The target is a bacterial DUF3303 domain-containing protein.

Target sequence: MLFKISYSIKEELIHVTQTQFAGGDEKWYGMKLIGRWHEPSSTGFMVVETDDYQAVMKYCQQWNRTCHLEVTPVGTDADAAATLSETLQP

The binder is an antibody Fv, with its heavy chain (HC) and light chain (LC) each numbered sequentially.

Starting sequences: VH: EVQLQQSGPGLVKPSQTLSLTCAISGDSITGGFANYNWIRQSPSRGLEWLGRTFPLFEGINDYAVSVKSRITINPDTSKNQFSLQLNSVTPEDTAVYYCARRLVRVTETTQTPAFDVWGQGTMVTVSS VL: QAVVTQPASVSGSPGQSITISCTGTSSDDGDLEYVSWYQQHPGKAPKLIIYEVNKRPSGISYRFSGSKSGNTASLTISGLQAEDEANYYCSSSGDVSSFGGGTKVTVL

Co-folded model of the target and the binder:
């Protein structure tokens, strides 16, 4: 299952958050990182894969003190096609 | 091959400043997403991380709480080196001091957060 | 307050296999995600032998292997040799200050 995780670094905590990120000490709790994109305004997003929603919540706890996070489940084109084949009846 | 070579005095008097230097060869100190660390070892405390510098981000350092008021770690990118200064030393600061490179995971497959290269160590004794 | 704990010593005879445990002290299952292992002979600097739980750097013997199950990581040394007599340290994920207390391996 895929989740989009969007982040926005809290303005007063930019240096602390960047130091934490540069340290490379992230725990992934078994999630697979599909990709991560950093935007020029101290924001960004990533897509992760997991079947354990608690892993998403644990990952987010590492950053909740320094970032605002938004988590959204997402699907691929294959997921959309599978859904349509079941719900669009001739 | 990347190597770390340490230099500095092995005997320091109490209340003085302990000062060590670590030179990097085989790579640039600004290469990749690496940070450079000081770790000390004593029989009573084992391996103890003291702090790190991020050479690409001058002025950004991360220090252990136990030494934060006394420690300074500085990169010198022009000499491909970084240093340790520990002020107001006591005999409890007697230890073997190591510098070490920690690689940062850039992708899930290419680098890992581990201390992959260590200096040879410097025995520092703090006594009168 | 180590994040991980190790046995103080482990011993084995030449040619045997031994296992060193590294157990997380908290309930955070991420603490062992990227466990690394270091070998230290007397008077020498630590040397990285295992990273990311089970990966060997170039030049490290296949006799060294790592694994993880639940909240315990393990280093296994197969075909034990006299030169394997050393101290072994694990380091937890996500905290640069979290070395285990070390395990002395004795070859009988």
């Amino acid at each position: 299952m895929l989740f989009k995780i969007s982040y926005s670094i809290k303005e007063e905590l930019i240096h602390v958050t960047q130091t934490q990120f540069a340290g490379g000490d992230e725990k992934w709790y078994g999630m697979k990182l599909i990709g991560r994109w950093h935007e020029p305004s101290s924001t960004g997003f990533m897509v992760v894969e997991t079947d354990d929603y608690q892993a998403v919540m644990k990952y987010c706890q590492q950053w909740n003190r320094t970032c605002h996070l938004e988590v959204t489940p997402v699907g691929t084109d294959a997921d959309a096609a599978a859904t349509l084949s079941e719900t669009l009846q001739p | 091959e990347v190597q770390l070579q340490q230099s500095g005095p092995g005997l320091v008097k109490p209340s003085q400043t302990l000062s060590l230097t670590c030179a990097i060869s085989g790579d640039s100190i600004t290469g990749g997403f690496a940070n450079y660390n000081w770790i000390r070892q004593s029989p009573s405390r084992g391996l103890e991380w003291l702090g790190r510098t991020f050479p690409l981000f001058e002025g950004i350092n991360d220090y252990a709480v136990s030494v934060k008021s006394r420690i300074t770690i500085n990169p010198d990118t022009s000499k491909n080196q970084f240093s340790l200064q520990l002020n107001s030393v006591t005999p409890e600061d007697t230890a073997v001091y190591y510098c070490a490179r920690r690689l940062v995971r850039v992708t899930e497959t290419t680098q890992t957060p581990a201390f992959d290269v260590w200096g040879q160590g410097t025995m520092v004794t703090v006594s009168s | 307050q180590a994040v991980v704990t190790q046995p103080a010593s482990v011993s084995g005879s030449p040619g045997q296999s031994i296992t060193i445990s590294c157990t997380g002290t908290s309930s955070d299952d991420g603490d062992l995600e990227y466990v690394s292992w270091y070998q230290q002979h007397p008077g020498k600097a630590p040397k990285l032998i295992i990273y990311e739980v089970n990966k060997r750097p170039s030049g490290i013997s296949y006799r060294f292997s790592g694994s993880k199950s639940g909240n315990t990581a393990s280093l296994t040394i197969s075909g034990l040799q006299a030169e394997d007599e050393a101290n072994y340290y694990c380091s937890s994920s996500g905290d640069v200050s979290s070395f285990g207390g070390g395990t002395k391996v004795t070859v009988l």

The site spans the target's helical stretch from H15 to G23 and the loop from G24 to G30, along with L33, R36 and K58. All structures and outcomes here are computed predictions, untested by experiment.

Trial 1. If LC G to R at position 94 is made, is the binder predicted to lose grip?

Result: Yes, its predicted grip loosens, and the starting sequence remains the working design. LC G94 grazes target D25 and K27, whereas the arginine variant cannot be placed reliably. A long side chain may not fit here.

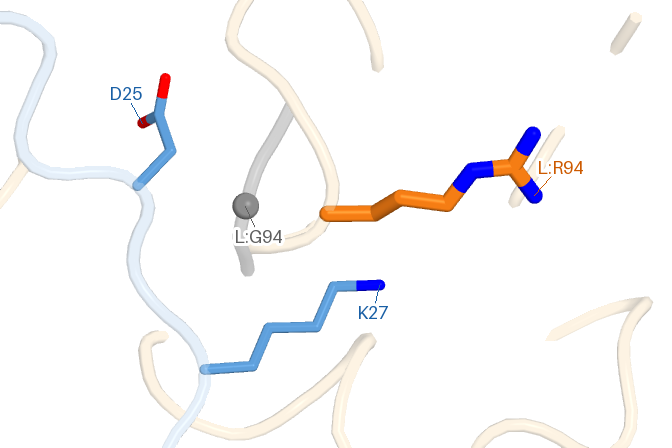
LC G to R at position 94 near target D25 and K27, with the old residue gray, the new orange and the target blue. The close-ups each come from a single predicted structure, whose polar contacts are dashed; a bond that most other predictions lack is treated as absent in the text.

Trial 2. Does LC D to Y at position 31 give a stronger or weaker predicted binder?

Result: A stronger one, which becomes the working design. A salt bridge to target K27 gives way to packing against Y29. LC D28 and D29 also lose polar contacts, so the aromatic packing apparently outweighs several losses.

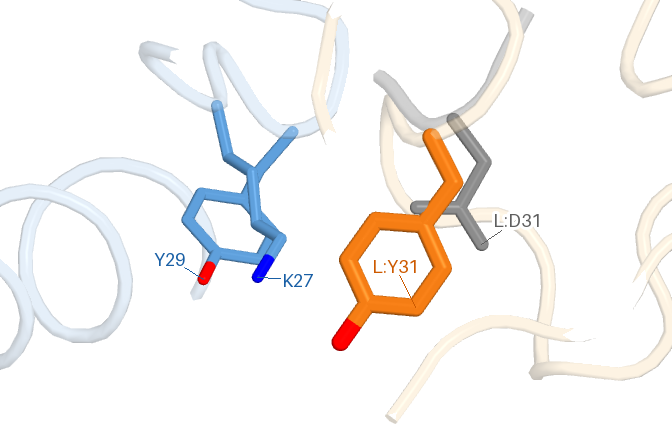
LC D to Y at position 31, overlaid near target K27 and Y29.

Trial 3. Is the variant with LC Y to W at position 31 expected to bind more strongly?

Result: No, it is modelled as far weaker, so tyrosine stays. Tyrosine rests against target Y29, but tryptophan yields no dependable binding arrangement. Its double ring may be too bulky.

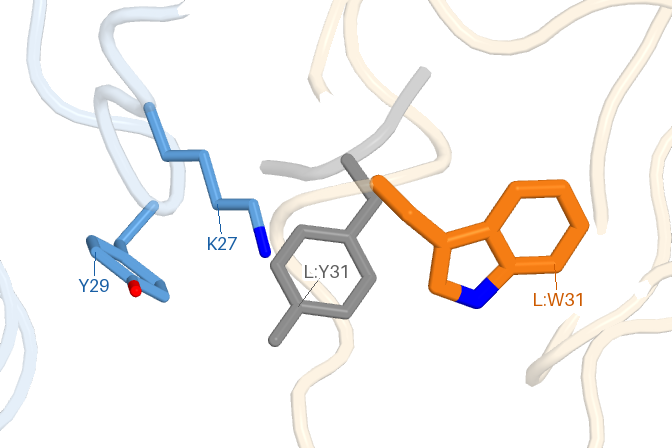
LC Y to W at position 31, beside target K27 and Y29.

Trial 4. Does HC F to Q at position 54 damage modelled binding?

Result: It does, severely, and is discarded. The phenylalanine lies against target T19 and G23, while the glutamine variant has no convincing placement. This helix face probably prefers a nonpolar partner to an amide.

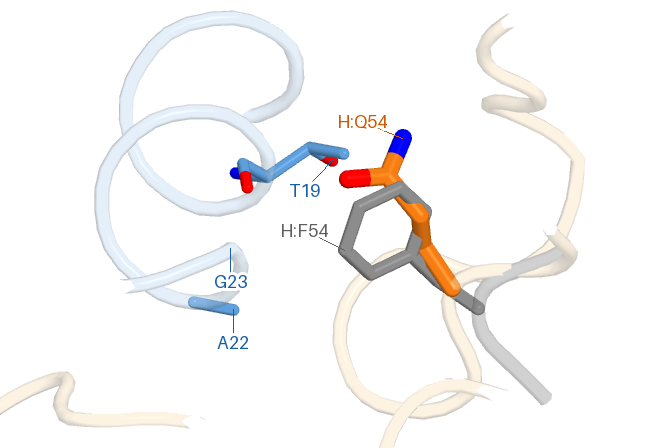
HC F to Q at position 54, overlaid near target T19, A22 and G23.

Trial 5. With HC P to E at position 113, does the binder retain less predicted affinity?

Result: Yes, far less, so proline stays. It sits against target G24, and the variant's position is uncertain. Glutamate might relax the binder's loop or repel nearby target D25.

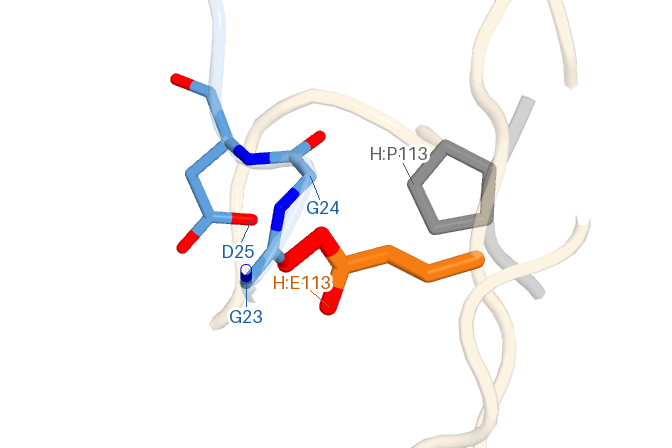
HC P to E at position 113, beside target G23, G24 and D25.

Trial 6. Is HC A to F at position 114 likely to reinforce the interaction?

Result: Yes, reinforcement is predicted, and the mutation is kept. Neither residue touches the target consistently, and HC V104 loses its packing against target G24. The contacts do not explain this gain.

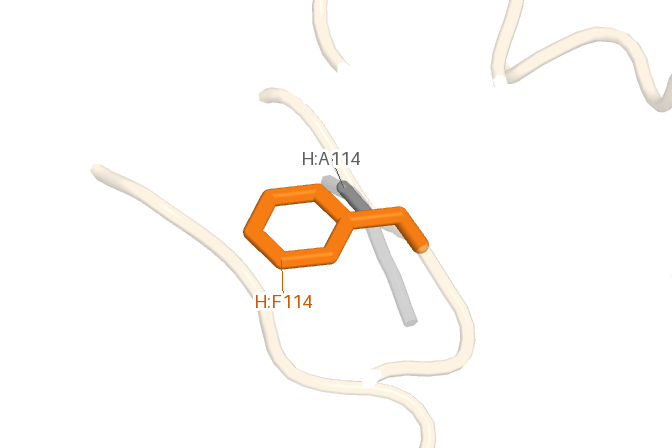
HC A to F at position 114, with no target residue close enough to show.

Trial 7. Would HC R to H at position 52, together with LC G to R at position 94, loosen the computed grip?

Result: Yes, greatly, and both are dropped. HC R52 forms a salt bridge with target D25, and LC G94 skims the same loop; the variant cannot be positioned reliably. Losing that bridge plausibly adds to the harm seen in trial 1, but the HC mutation is not tested alone.

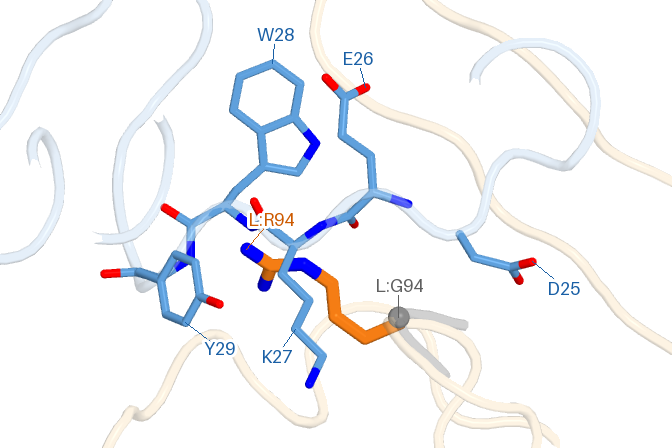
LC G to R at position 94, overlaid near target residues D25 through Y29.

Trial 8. Is HC I to L at position 60 predicted to strengthen or weaken binding?

Result: Neither; modelled binding is about equal, and isoleucine stays. Both isomers lean on target H15 and T19, suggesting that the exact branching matters little.

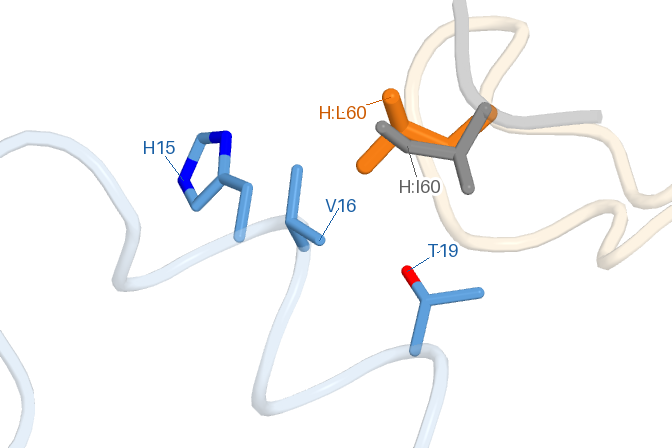
HC I to L at position 60, beside target H15, V16 and T19.

Trial 9. Does HC T to S at position 109 make a stronger predicted binder?

Result: No, a roughly equivalent one, and the working design stands. Threonine brushes target L33 and I34, and serine only L33. The missing methyl group seems to contribute little at this edge.

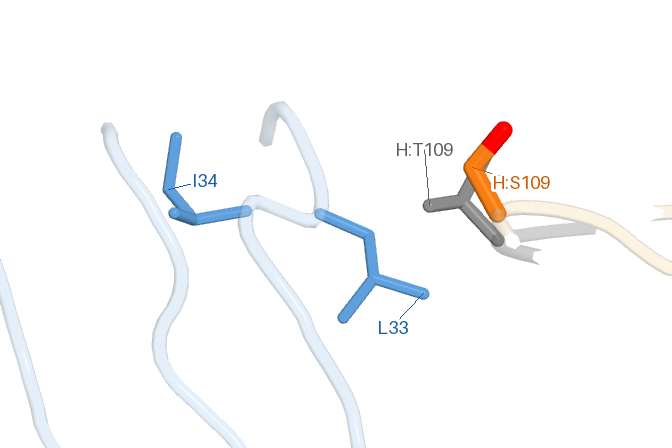
HC T to S at position 109, beside target L33 and I34.

Trial 10. Is HC F to L at position 33 expected to damage binding?

Result: No, predicted binding is about stable, though the mutation is not adopted. Either side chain only grazes target A22, so the ring appears dispensable here.

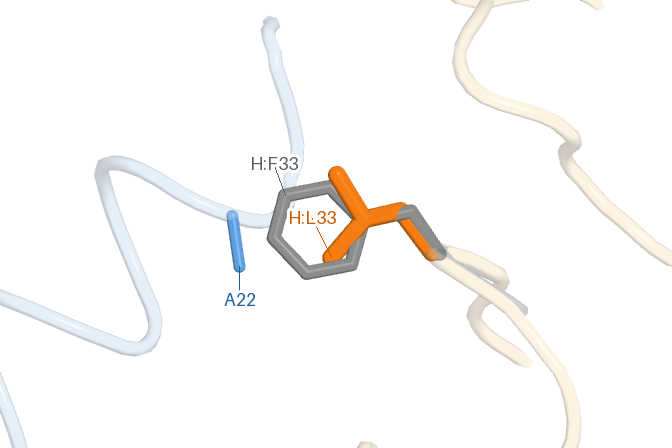
HC F to L at position 33, beside target A22.

Trial 11. With HC V to P at position 104 and LC D to E at position 28, is less computed affinity retained?

Result: Yes, less, and neither is kept. Valine lightly touches target A22, G23 and G24, while proline reaches only A22. Aspartate packs against target K58, while the longer glutamate merely skims K58 and Y29. HC F57 also loses its packing with target Q18. The fit seems looser, but neither mutation can be singled out.

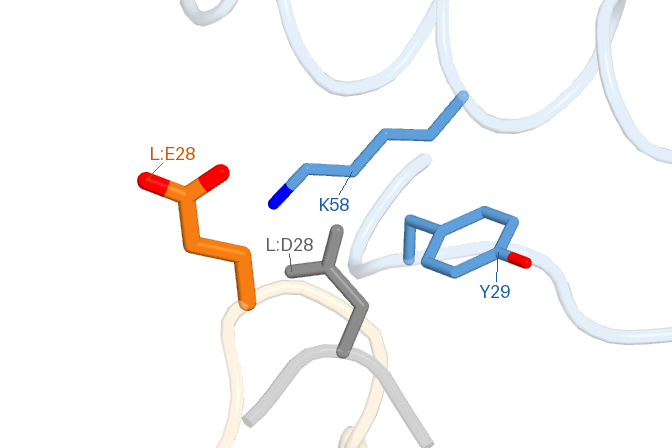
LC D to E at position 28, beside target Y29 and K58.

Trial 12. Is LC E to D at position 33 likely to reinforce the interaction?

Result: No, it is predicted to stay much as it is, and glutamate remains. Both acids hydrogen-bond to the backbone of target W28 and Y29. Aspartate adds a bond to G30 and shifts its packing from K27 to W28, while HC V104 settles back against target G24. These extra contacts bring no clear benefit.

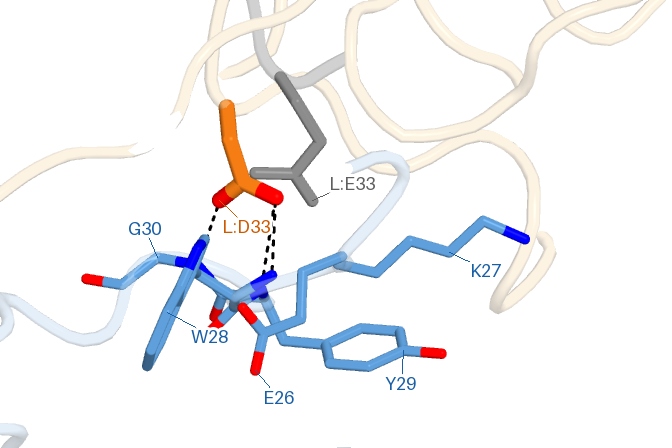
LC E to D at position 33, beside target residues E26 through G30.

Trial 13. Would HC Q to L at position 111 cost the binder any predicted grip?

Result: No, its predicted grip tightens, and leucine joins the working design. Glutamine rests on target F21, whereas leucine covers both F21 and G24. A nonpolar side chain probably suits that aromatic ring and the exposed glycine backbone better.

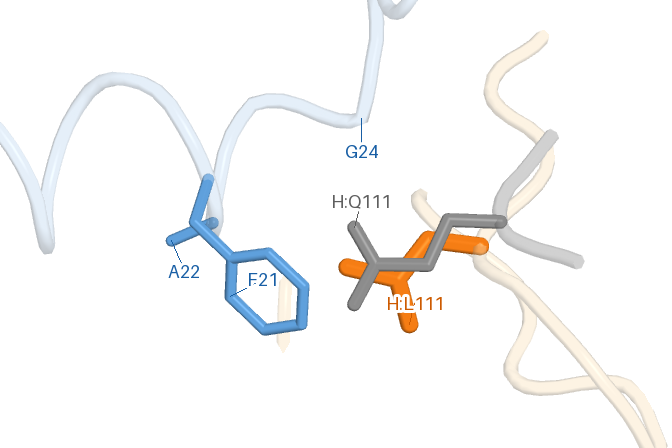
HC Q to L at position 111, beside target F21, A22 and G24.

Trial 14. Which describes HC V to N at position 104: stronger or weaker modelled binding?

Result: Weaker, so valine stays. Packing against target G23 is exchanged for a hydrogen bond to the A22 backbone. HC F54 gains contact with target A22, while HC F57 loses T19. The new bond may not repay the cost of stripping water from an amide.

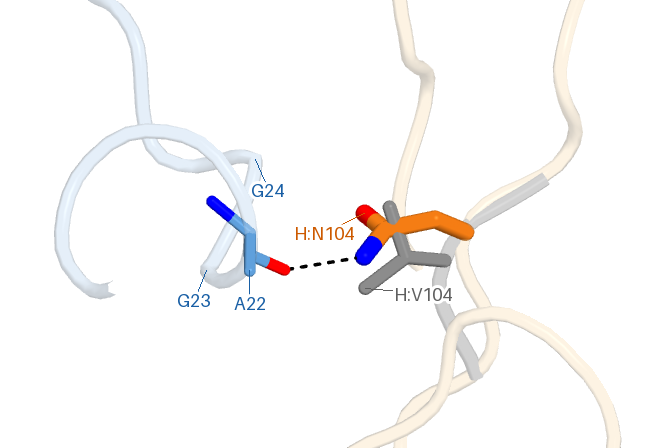
HC V to N at position 104, beside target A22, G23 and G24.

Trial 15. Do HC F to I at position 54 and LC V to P at position 96 together make a stronger predicted binder?

Result: Yes, stronger, and both are carried forward. Isoleucine preserves the packing against target T19 and G23, and proline presses against D25, which valine only brushes. HC N35 gains a hydrogen bond to the target G23 backbone, and HC L56 gains packing and a backbone hydrogen bond with T19. Meanwhile, HC F57 lets go of target T19 and A22, and HC I60 of H15. The interface seems to resettle, and neither mutation alone can take the credit.

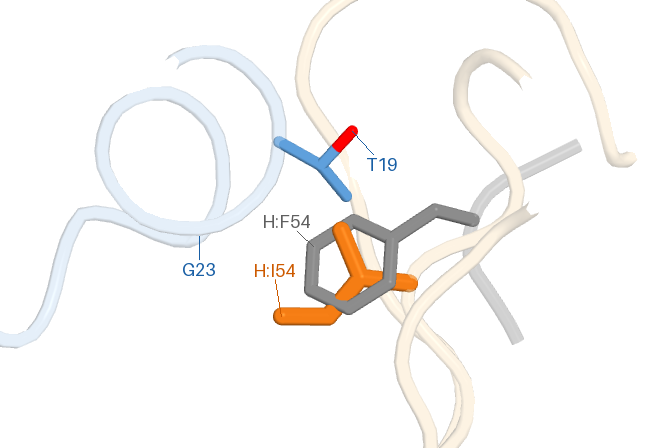
HC F to I at position 54, beside target T19 and G23.

Trial 16. Does HC F to V at position 57 damage computed binding?

Result: It does, badly, and phenylalanine is retained. The ring lies against target H15 and Q18, while valine meets H15 and T19. HC L56 loses its hold on target T19, and HC I60 its contact with Q20. The larger side chain may brace this whole loop against the helix.

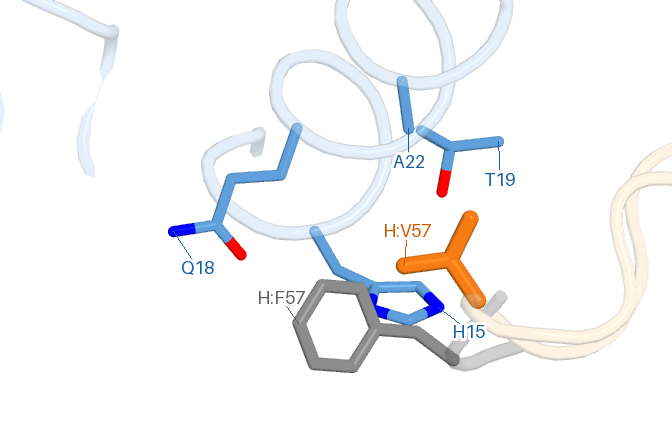
HC F to V at position 57, beside target H15, Q18, T19 and A22.

The best design overall comes from trial 15 and is predicted to bind far better than the start. Its new residues are HC I54, L111 and F114, and LC Y31 and P96.

Final sequences: VH: EVQLQQSGPGLVKPSQTLSLTCAISGDSITGGFANYNWIRQSPSRGLEWLGRTIPLFEGINDYAVSVKSRITINPDTSKNQFSLQLNSVTPEDTAVYYCARRLVRVTETTLTPFFDVWGQGTMVTVSS VL: QAVVTQPASVSGSPGQSITISCTGTSSDDGYLEYVSWYQQHPGKAPKLIIYEVNKRPSGISYRFSGSKSGNTASLTISGLQAEDEANYYCSSSGDPSSFGGGTKVTVL

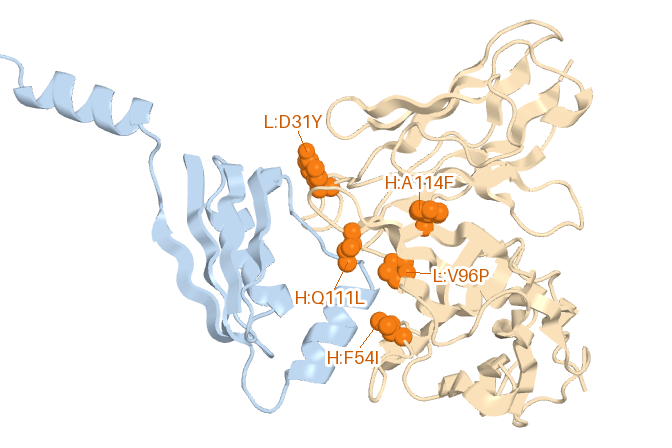
The final complex, with the target pale blue, the binder pale orange and side chains that differ from the start as orange spheres.

Along the target helix and adjoining G24, the predictions favor nonpolar side chains: isoleucine or phenylalanine at HC 54, phenylalanine at HC 57, isoleucine or leucine at HC 60, and HC V104, L111 and P113. HC F114 is also favored, for unclear reasons.

At the target loop, they favor charge pairing combined with close packing. Target D25 forms salt bridges with HC R52 and R102 and touches LC P96. LC D29 and D95 pair with target K27, and LC D28 with K58. Tyrosine at LC 31 suits target Y29, and either acid at LC 33 can engage the loop's backbone.

The predictions argue against glutamine at HC 54, asparagine at HC 104, glutamate at HC 113 and the smaller valine at HC 57. They also disfavor the bulk of tryptophan at LC 31 or arginine at LC 94, and suggest caution in replacing HC R52.